The starting design was a 112-residue nanobody (VHH) modelled against a RelE/ParE family toxin from a type II toxin-antitoxin system of Bacillota. It sat across the toxin's strands and neighbouring loops, using all three CDRs and part of its framework. All the structures and changes in binding described here came from computation, not from experiment.

Target sequence: MNNSYNISLTKKAEKFIKKQNRDTQKRIIKAIIELPEGDVKKLKGMDEIYRLRVGDFRVLFEKNDKELMIIIVEIGNRGQIYK

Starting nanobody: EVQLVESGGGLVQAGGSLRLSCVASGIDLSDRLMAWYRQPPGNERDWVATIGVGIIRYADSVKGRFTVSRDNAKNTLYLQMNSLEPEDTATYYCWDPILEIWGQGTLVTVSS

Modelled complex:
């Protein structure tokens, strides 16, 4: 967790991380705890939903700047769609 | 291969209703965060609605008139559009923000 935001994960996001190998888990967790830093993009028109890119992974999160809270909503692997 | 295919568009008079469908193949839509966008003629794509676990959001311009939903058994996302206005005329797309893929779109034309 970074010093500025409380970060929580949905059960779905936790399950996704647990399915990954150890190196991947470390990469995703490291990127999440550094939020809102990183390769972050606000999804067009979705005022409270952002995307963090970690290699082929995409982390969807909500960010509430007033409460200093980040909720990891969903994590997925973009690389599987091109198989 | 993952594909999203929209359908249900057509010509409708102002005040009418349409239900759009987005059928997914190659991916399970259950509990997945998905969105509807629309592209009016000559304009950029605008966000319409989002659905996910614990998340249902609408653009102000459609709030109260449109309802997003899904049927997990049919692997299908829906957009129920009521009280249609000519300004709702657009090609409607479903969007997967994780995979960053769009469907091909379905055209909705609302005449006055």
């Amino acid at each position: 967790m970074n010093n500025s935001y409380n970060i929580s994960l949905t059960k779905k996001a936790e399950k996704f991380i647990k399915k990954q190998n150890r190196d991947t888990q470390k990469r995703i967790i490291k990127a999440i705890i550094e939020l809102p830093e990183g390769d972050v993009k606000k999804l067009k028109g979705m005022d409270e939903i952002y995307r963090l890119r970690v290699g082929d992974f995409r982390v969807l999160f909500e960010k509430n700047d007033k409460e200093l809270m980040i909720i990891i909503v969903e994590i997925g692997n973009r690389g599987q769609i091109y198989k | 291969e993952v594909q999203l295919v929209e359908s249900g568009g057509g010509l409708v008079q102002a005040g009418g209703s349409l239900r759009l469908s987005c059928v997914a193949s190659g991916i399970d839509l259950s509990d997945r965060l998905m969105a509807w966008y629309r592209q009016p003629p000559g304009n950029e794509r605008d966000w319409v609605a989002t659905i996910g676990v614990g998340i249902i959001r609408y653009a102000d311009s459609v709030k109260g008139r449109f309802t997003v939903s899904r049927d997990n058994a049919k692997n299908t996302l829906y957009l129920q559009m009521n009280s249609l206005e000519p300004e709702d005329t657009a090609t409607y797309y479903c969007w997967d923000p994780i995979l960053e893929i769009w469907g091909q779109g379905t055209l909705v034309t609302v005449s006055s």

Numbering runs sequentially along each chain and follows no antibody scheme. The binder's Y37, W47 and W95 gathered around target M46, its L33, P97 and I98 lay against target L60, and its I55 met target V73. Salt bridges joined binder R32 to target E74, binder E44 to target K44, binder R57 to target E62, and binder E100 to target R51 and R58. Every substitution below was made in the binder.

## Trial 1: R57K

R57K replaced the CDR2 arginine that paired with target E62. Predicted binding was essentially unchanged. Lysine formed the same salt bridge, which suggested that a positive charge on a long side chain was enough here. With nothing gained, R57 was retained.

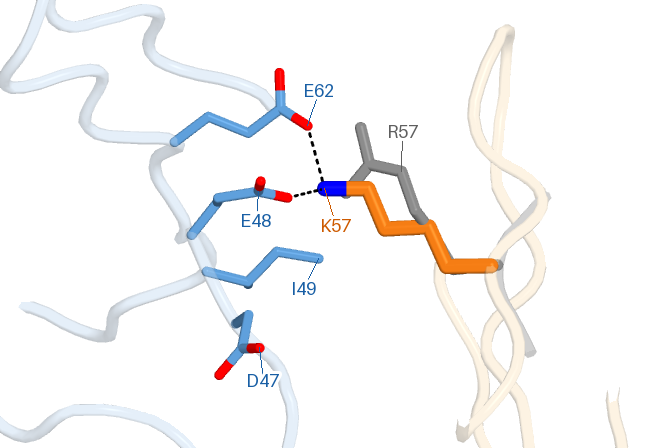
R57K beside target D47, E48, I49 and E62, with the old side chain in gray, the new one in orange and target residues in blue. The close-ups each come from a single predicted structure, whose polar contacts are dashed; a bond that most other predictions lack is treated as absent in the text.

## Trial 2: D31H and E100G

D31H changed a CDR1 residue that made a backbone hydrogen bond to target K12, while E100G removed the CDR3 side chain bridging to target R51 and R58. The pair came out far behind in the prediction and was dropped. The variant could not be placed reliably on the toxin. Losing two negative charges near basic target residues was a plausible cause, but neither substitution could be blamed individually.

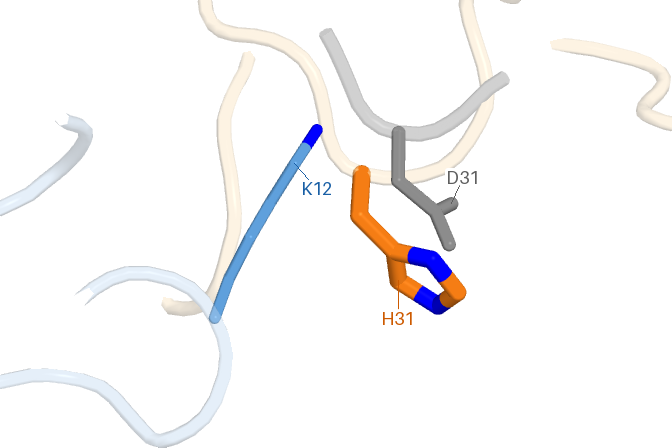
D31H shown with target K12.

## Trial 3: L33E and L99M

This trial combined L33E in CDR1 with L99M in CDR3. L33 had rested on target L60 and made a backbone hydrogen bond to target E74, and L99 had leaned on target R78. Predicted affinity decreased sharply, so both leucines stayed. No dependable binding arrangement emerged. Pushing a carboxylate toward a hydrophobic patch, next to the acidic E74, seemed the likelier problem, although it was never tested alone.

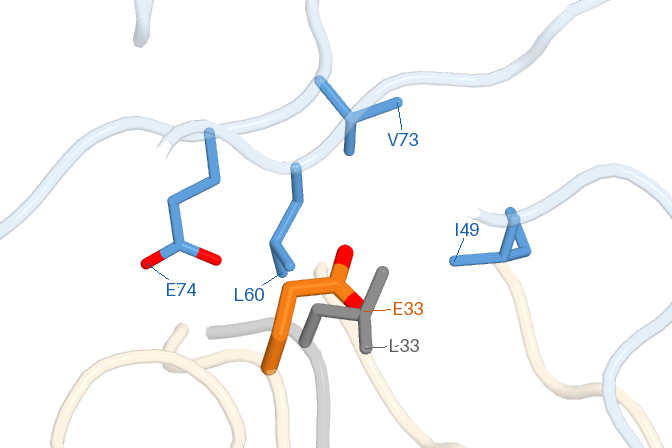
L33E among target I49, L60, V73 and E74.

## Trial 4: D31K

D31K reversed the charge of the residue that shared a backbone hydrogen bond with target K12. Predicted binding was weaker, and the substitution was set aside. The hydrogen bond survived, but binder L33 lost its packing against target L60, as did binder I55 against target V73. Repulsion between the two lysines may have eased the nanobody away from these hydrophobic contacts.

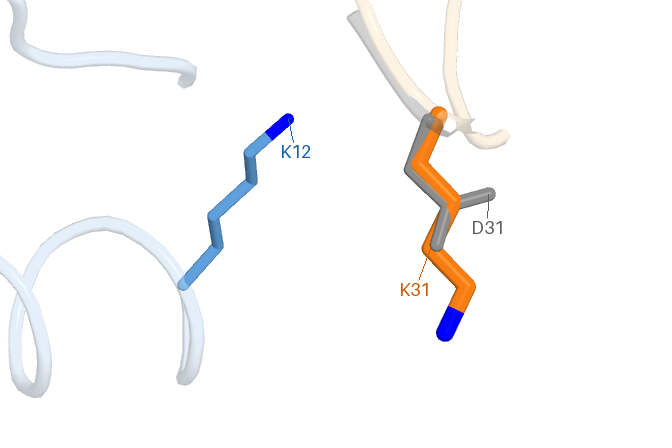
D31K next to target K12.

## Trial 5: R32K

In CDR1, R32K exchanged the arginine that formed a salt bridge with target E74. The substitution was predicted to be harmless, though it brought no real benefit. K32 kept the bridge, so the two basic residues appeared interchangeable here. The starting nanobody remained the best design so far.

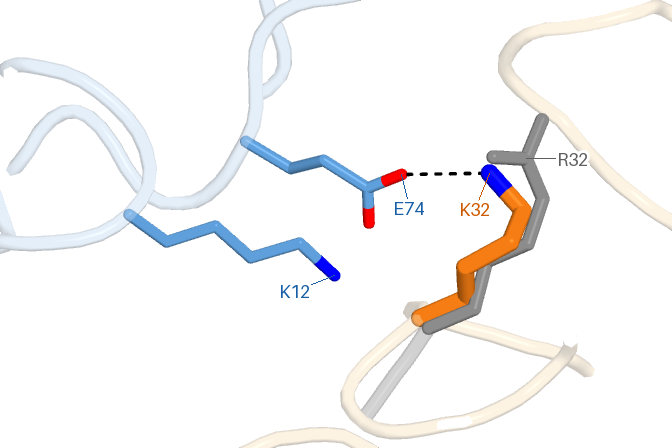
R32K with target K12 and E74.

## Trial 6: P97R

P97R put a long, charged side chain in place of the CDR3 proline lying against target L60. This was expected to reduce affinity greatly, and P97 was kept. The modelled complex was too uncertain for its contacts to be read. Arginine was probably a poor match for a hydrophobic spot near target K41 and R51, and removing proline may also have loosened the loop.

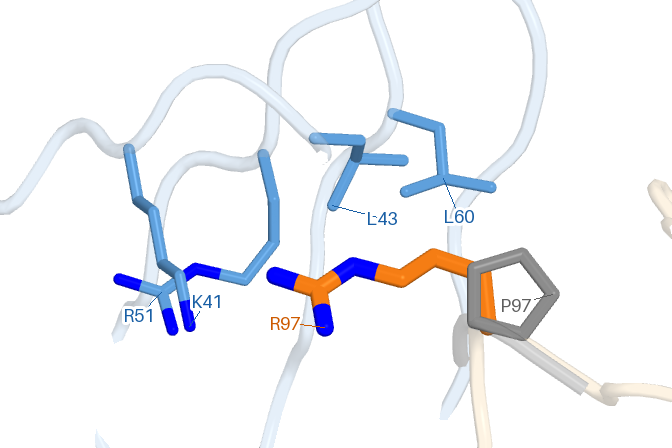
P97R near target K41, L43, R51 and L60, with the variant laid onto the earlier design's pose.

## Trial 7: R57G

R57G removed the side chain that reached target E62. The variant came out behind in the prediction and was discarded. Glycine made no lasting contact with the toxin. Since lysine had preserved both the salt bridge and the predicted binding, the missing charge pair was the simplest explanation, though extra backbone flexibility could have contributed.

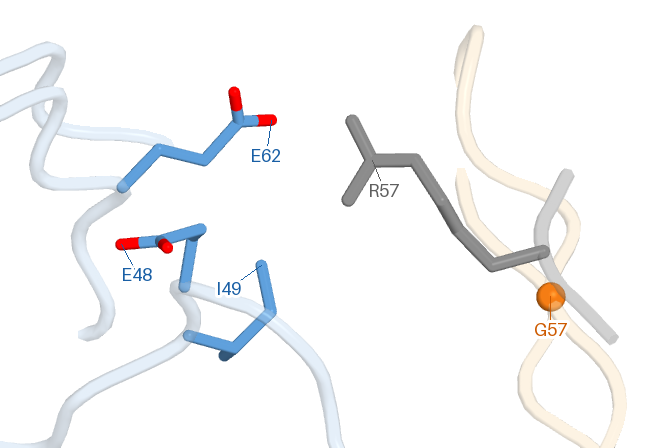
R57G with target E48, I49 and E62.

## Trial 8: S30D and V53P

S30D in CDR1 was paired with V53P in CDR2. S30 had only grazed target K12, and V53 had made no consistent contact. Predicted affinity increased, making this the best design so far.

D30 now made a backbone hydrogen bond to target K12, and P53 settled against target V73. Binder I55 also gained contact with target I49, while the bridge from binder R32 to target E74 disappeared. An acid near K12 and a rigid ring against V73 were both chemically reasonable, but this trial could not divide the credit.

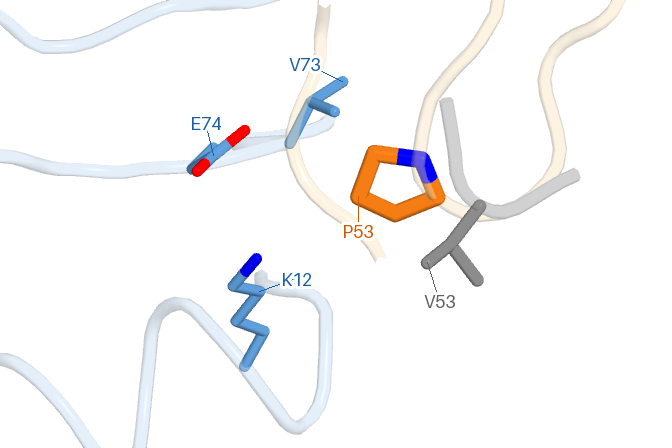
V53P with target K12, V73 and E74.

## Trial 9: D30Q

D30Q turned the new aspartate, with its backbone hydrogen bond to target K12, into a longer, neutral residue. It was predicted to be harmful, so D30 stayed. Q30 kept the hydrogen bond and binder R32 regained its bridge to target E74, but packing was lost between binder I55 and target I49 and between binder P97 and target L43. The hydrogen bond alone evidently did not explain the preference for aspartate, whose charge or shorter length may have helped seat the loops.

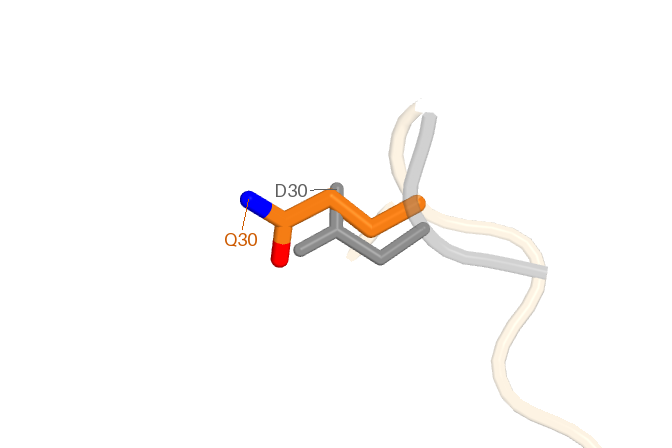
D30Q, with no target residue close enough to be drawn.

## Trial 10: L33F

L33F enlarged a side chain that by then touched target I49 and L60, at a position with a backbone hydrogen bond to target E74. Predicted binding was stronger, and F33 was carried forward with D30 and P53.

Phenylalanine preserved those interactions and also reached target L43 and M46. Elsewhere, binder P53 picked up target E74, and binder P97 lost target L43. The aromatic ring probably covered this hydrophobic patch more completely than leucine had, a reading consistent with the poor showing of the variant containing L33E.

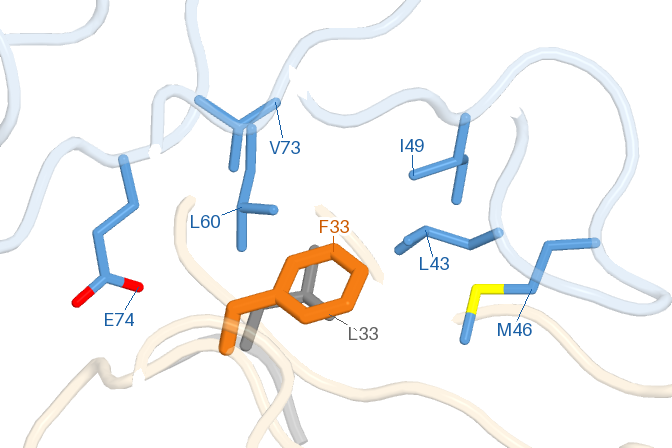
L33F among target L43, M46, I49, L60, V73 and E74.

## Trial 11: P53V

P53V restored the original valine where proline had been lying against target V73 and E74. Predicted affinity decreased, and proline was retained. Valine again found no stable contact, and new interactions from binder R57 to the backbone of target D47 and from binder I98 to target R58 did not compensate. This reversal isolated a contribution from P53, probably through its packing, its restraint of CDR2, or both.

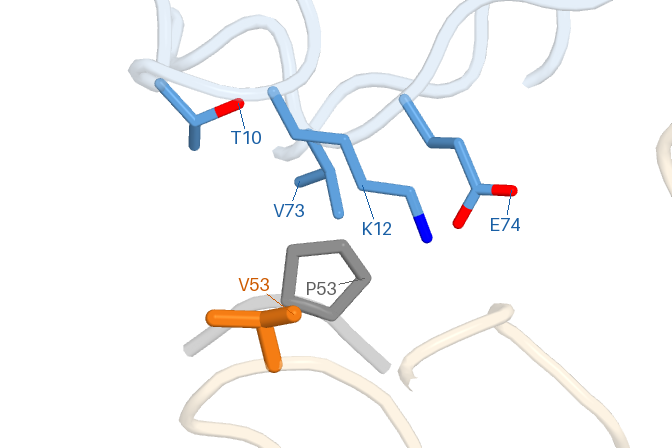
P53V with target T10, K12, V73 and E74.

## Trial 12: I55K and R57N

I55K and R57N altered two CDR2 residues, the first touching target V73 and the second bridging to target E62. Together they came out far behind the best design so far in the prediction, and neither was kept.

The nanobody shifted, bringing K55 against target M46 and N57 against target G45, where it hydrogen-bonded to the backbone. Other contacts formed too, including some with target K44, but the backbone hydrogen bonds from binder D30 and D31 to target K12 and from binder F33 to target E74 all broke. Giving up a hydrophobic contact and a salt bridge at once may have freed CDR2 to slide.

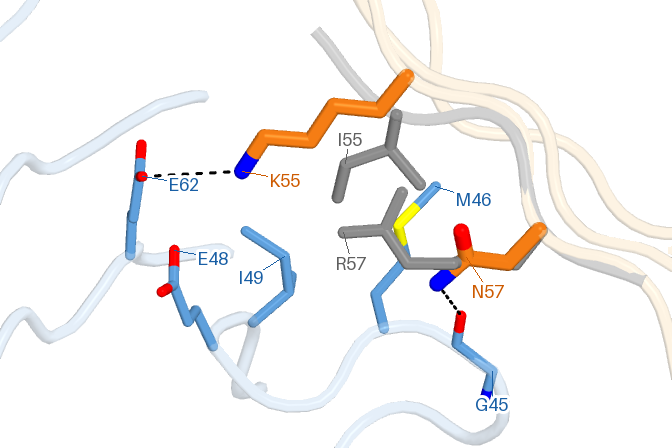
I55K and R57N with target G45, M46, E48, I49 and E62, the old binder laid onto the new pose.

## Trial 13: D31F

D31F introduced an aromatic ring where aspartate had both rested against target K12 and made a backbone hydrogen bond to it. Predicted binding was much weaker, so D31 remained. There was no trustworthy model of the complex to inspect. Taken with D31K, the result suggested that a small acidic residue suited the neighbourhood of K12 better than a bulky or positive one.

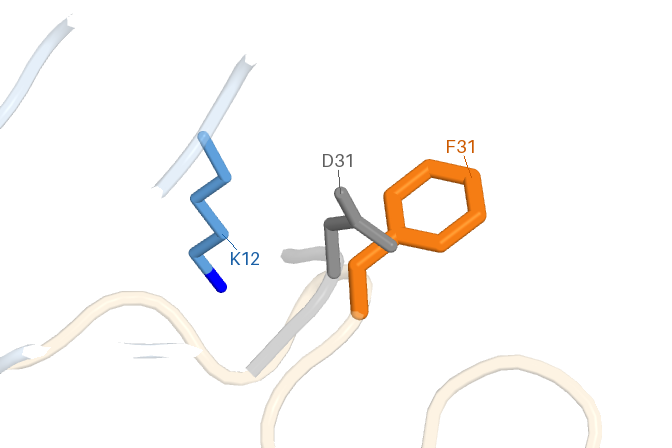
D31F beside target K12.

## Trial 14: E100P

E100P replaced the CDR3 glutamate, which at this stage formed a salt bridge with target R58. The substitution was predicted to be helpful, and the variant became the best design so far.

P100 itself had no persistent contact with the toxin. Its neighbour L99, however, traded packing against target R78 for a hydrogen bond between its own backbone and that of target G79. Binder P53 gained target T10 and lost E74, and binder I55 left target V73. Proline may have held CDR3 in a shape suited to the backbone pairing, which could outweigh a salt bridge.

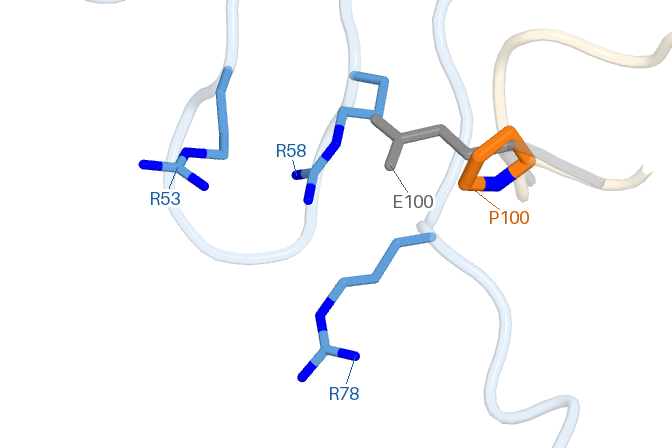
E100P with target R53, R58 and R78.

## Trial 15: T50D and L99H

T50D changed a CDR2 residue that just brushed target M46, and L99H changed the residue paired through its backbone with target G79. The combination was expected to reduce affinity substantially and was not adopted.

D50 pressed against M46, while H99 kept the backbone bond and also lay against G79. Binder D30 and D31 lost their backbone hydrogen bonds to target K12, and binder F33 lost target L43, although salt bridges appeared from binder D31 and R32 to target K12 and E74, respectively. Burying an acid against methionine was a plausible cost, but the histidine could not be cleared of a share.

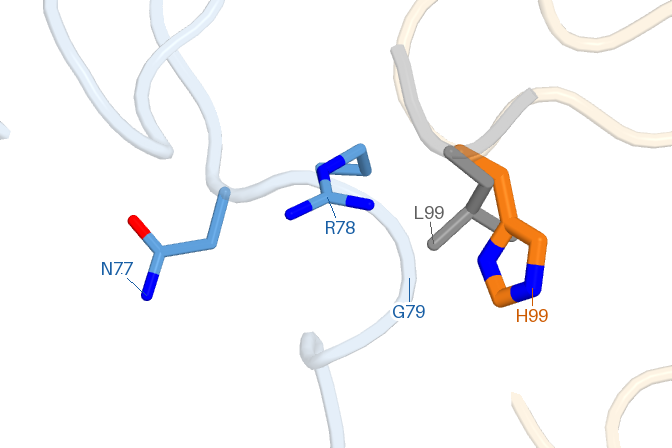
L99H with target N77, R78 and G79.

## Trial 16: P53I and P100R

P53I and P100R replaced two prolines. P53 had touched target T10, K12 and V73, whereas P100 had no regular partner. Predicted affinity decreased steeply, and both prolines stayed. Without a reliable placement of the variant, contacts could not explain the result. Both loops may have lost useful rigidity, and arginine may have been repelled by basic target residues such as R58.

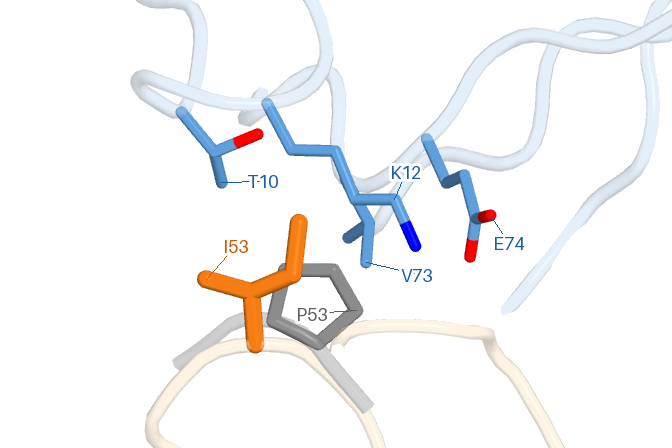
P53I near target T10, K12, V73 and E74, with the variant laid onto the earlier design's pose.

## The final design and what the target favored

The best design overall came from trial 14 and carried S30D, L33F, V53P and E100P. Its predicted binding was far stronger than that of the starting nanobody, and its interface was modelled with confidence.

Final nanobody: EVQLVESGGGLVQAGGSLRLSCVASGIDLDDRFMAWYRQPPGNERDWVATIGPGIIRYADSVKGRFTVSRDNAKNTLYLQMNSLEPEDTATYYCWDPILPIWGQGTLVTVSS

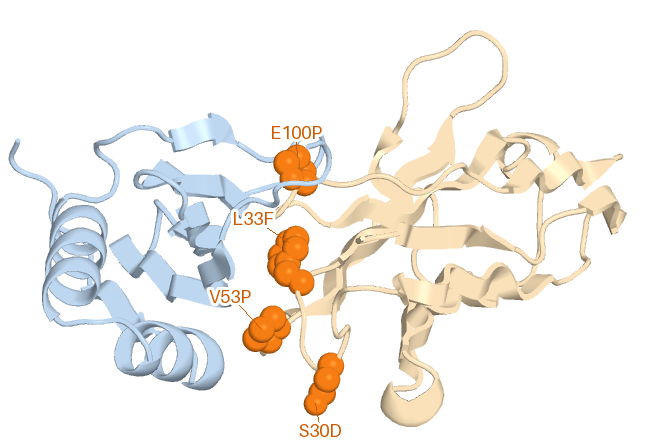
The whole final complex, with the target in pale blue, the binder in pale orange and the side chains that differ from the start as orange spheres.

The predictions favored a well-filled hydrophobic centre over target L43, M46, I49 and L60, with an aromatic residue at binder position 33 and nonpolar neighbours at 55, 97 and 98. Binder Y37, W47 and W95 surrounded target M46 and binder E44 paired with target K44, although these four and I98 were never varied.

Around that centre, the predictions favored small acidic residues at binder positions 30 and 31 near target K12, and arginine or lysine at 57 opposite target E62. Proline was preferred at 53, where it met target V73, and at 100, where it apparently helped binder L99 pair with the backbone of target G79. The original salt bridges from binder positions 32 and 100 were dispensable.

The clearest things to avoid were a positive or bulky residue at 31, arginine at 97, and loss of the proline at 53 or the basic side chain at 57. Charges at 33, 50 and 55, facing the toxin's hydrophobic surface, also looked unfavorable in the predictions, though each was tried only alongside another substitution.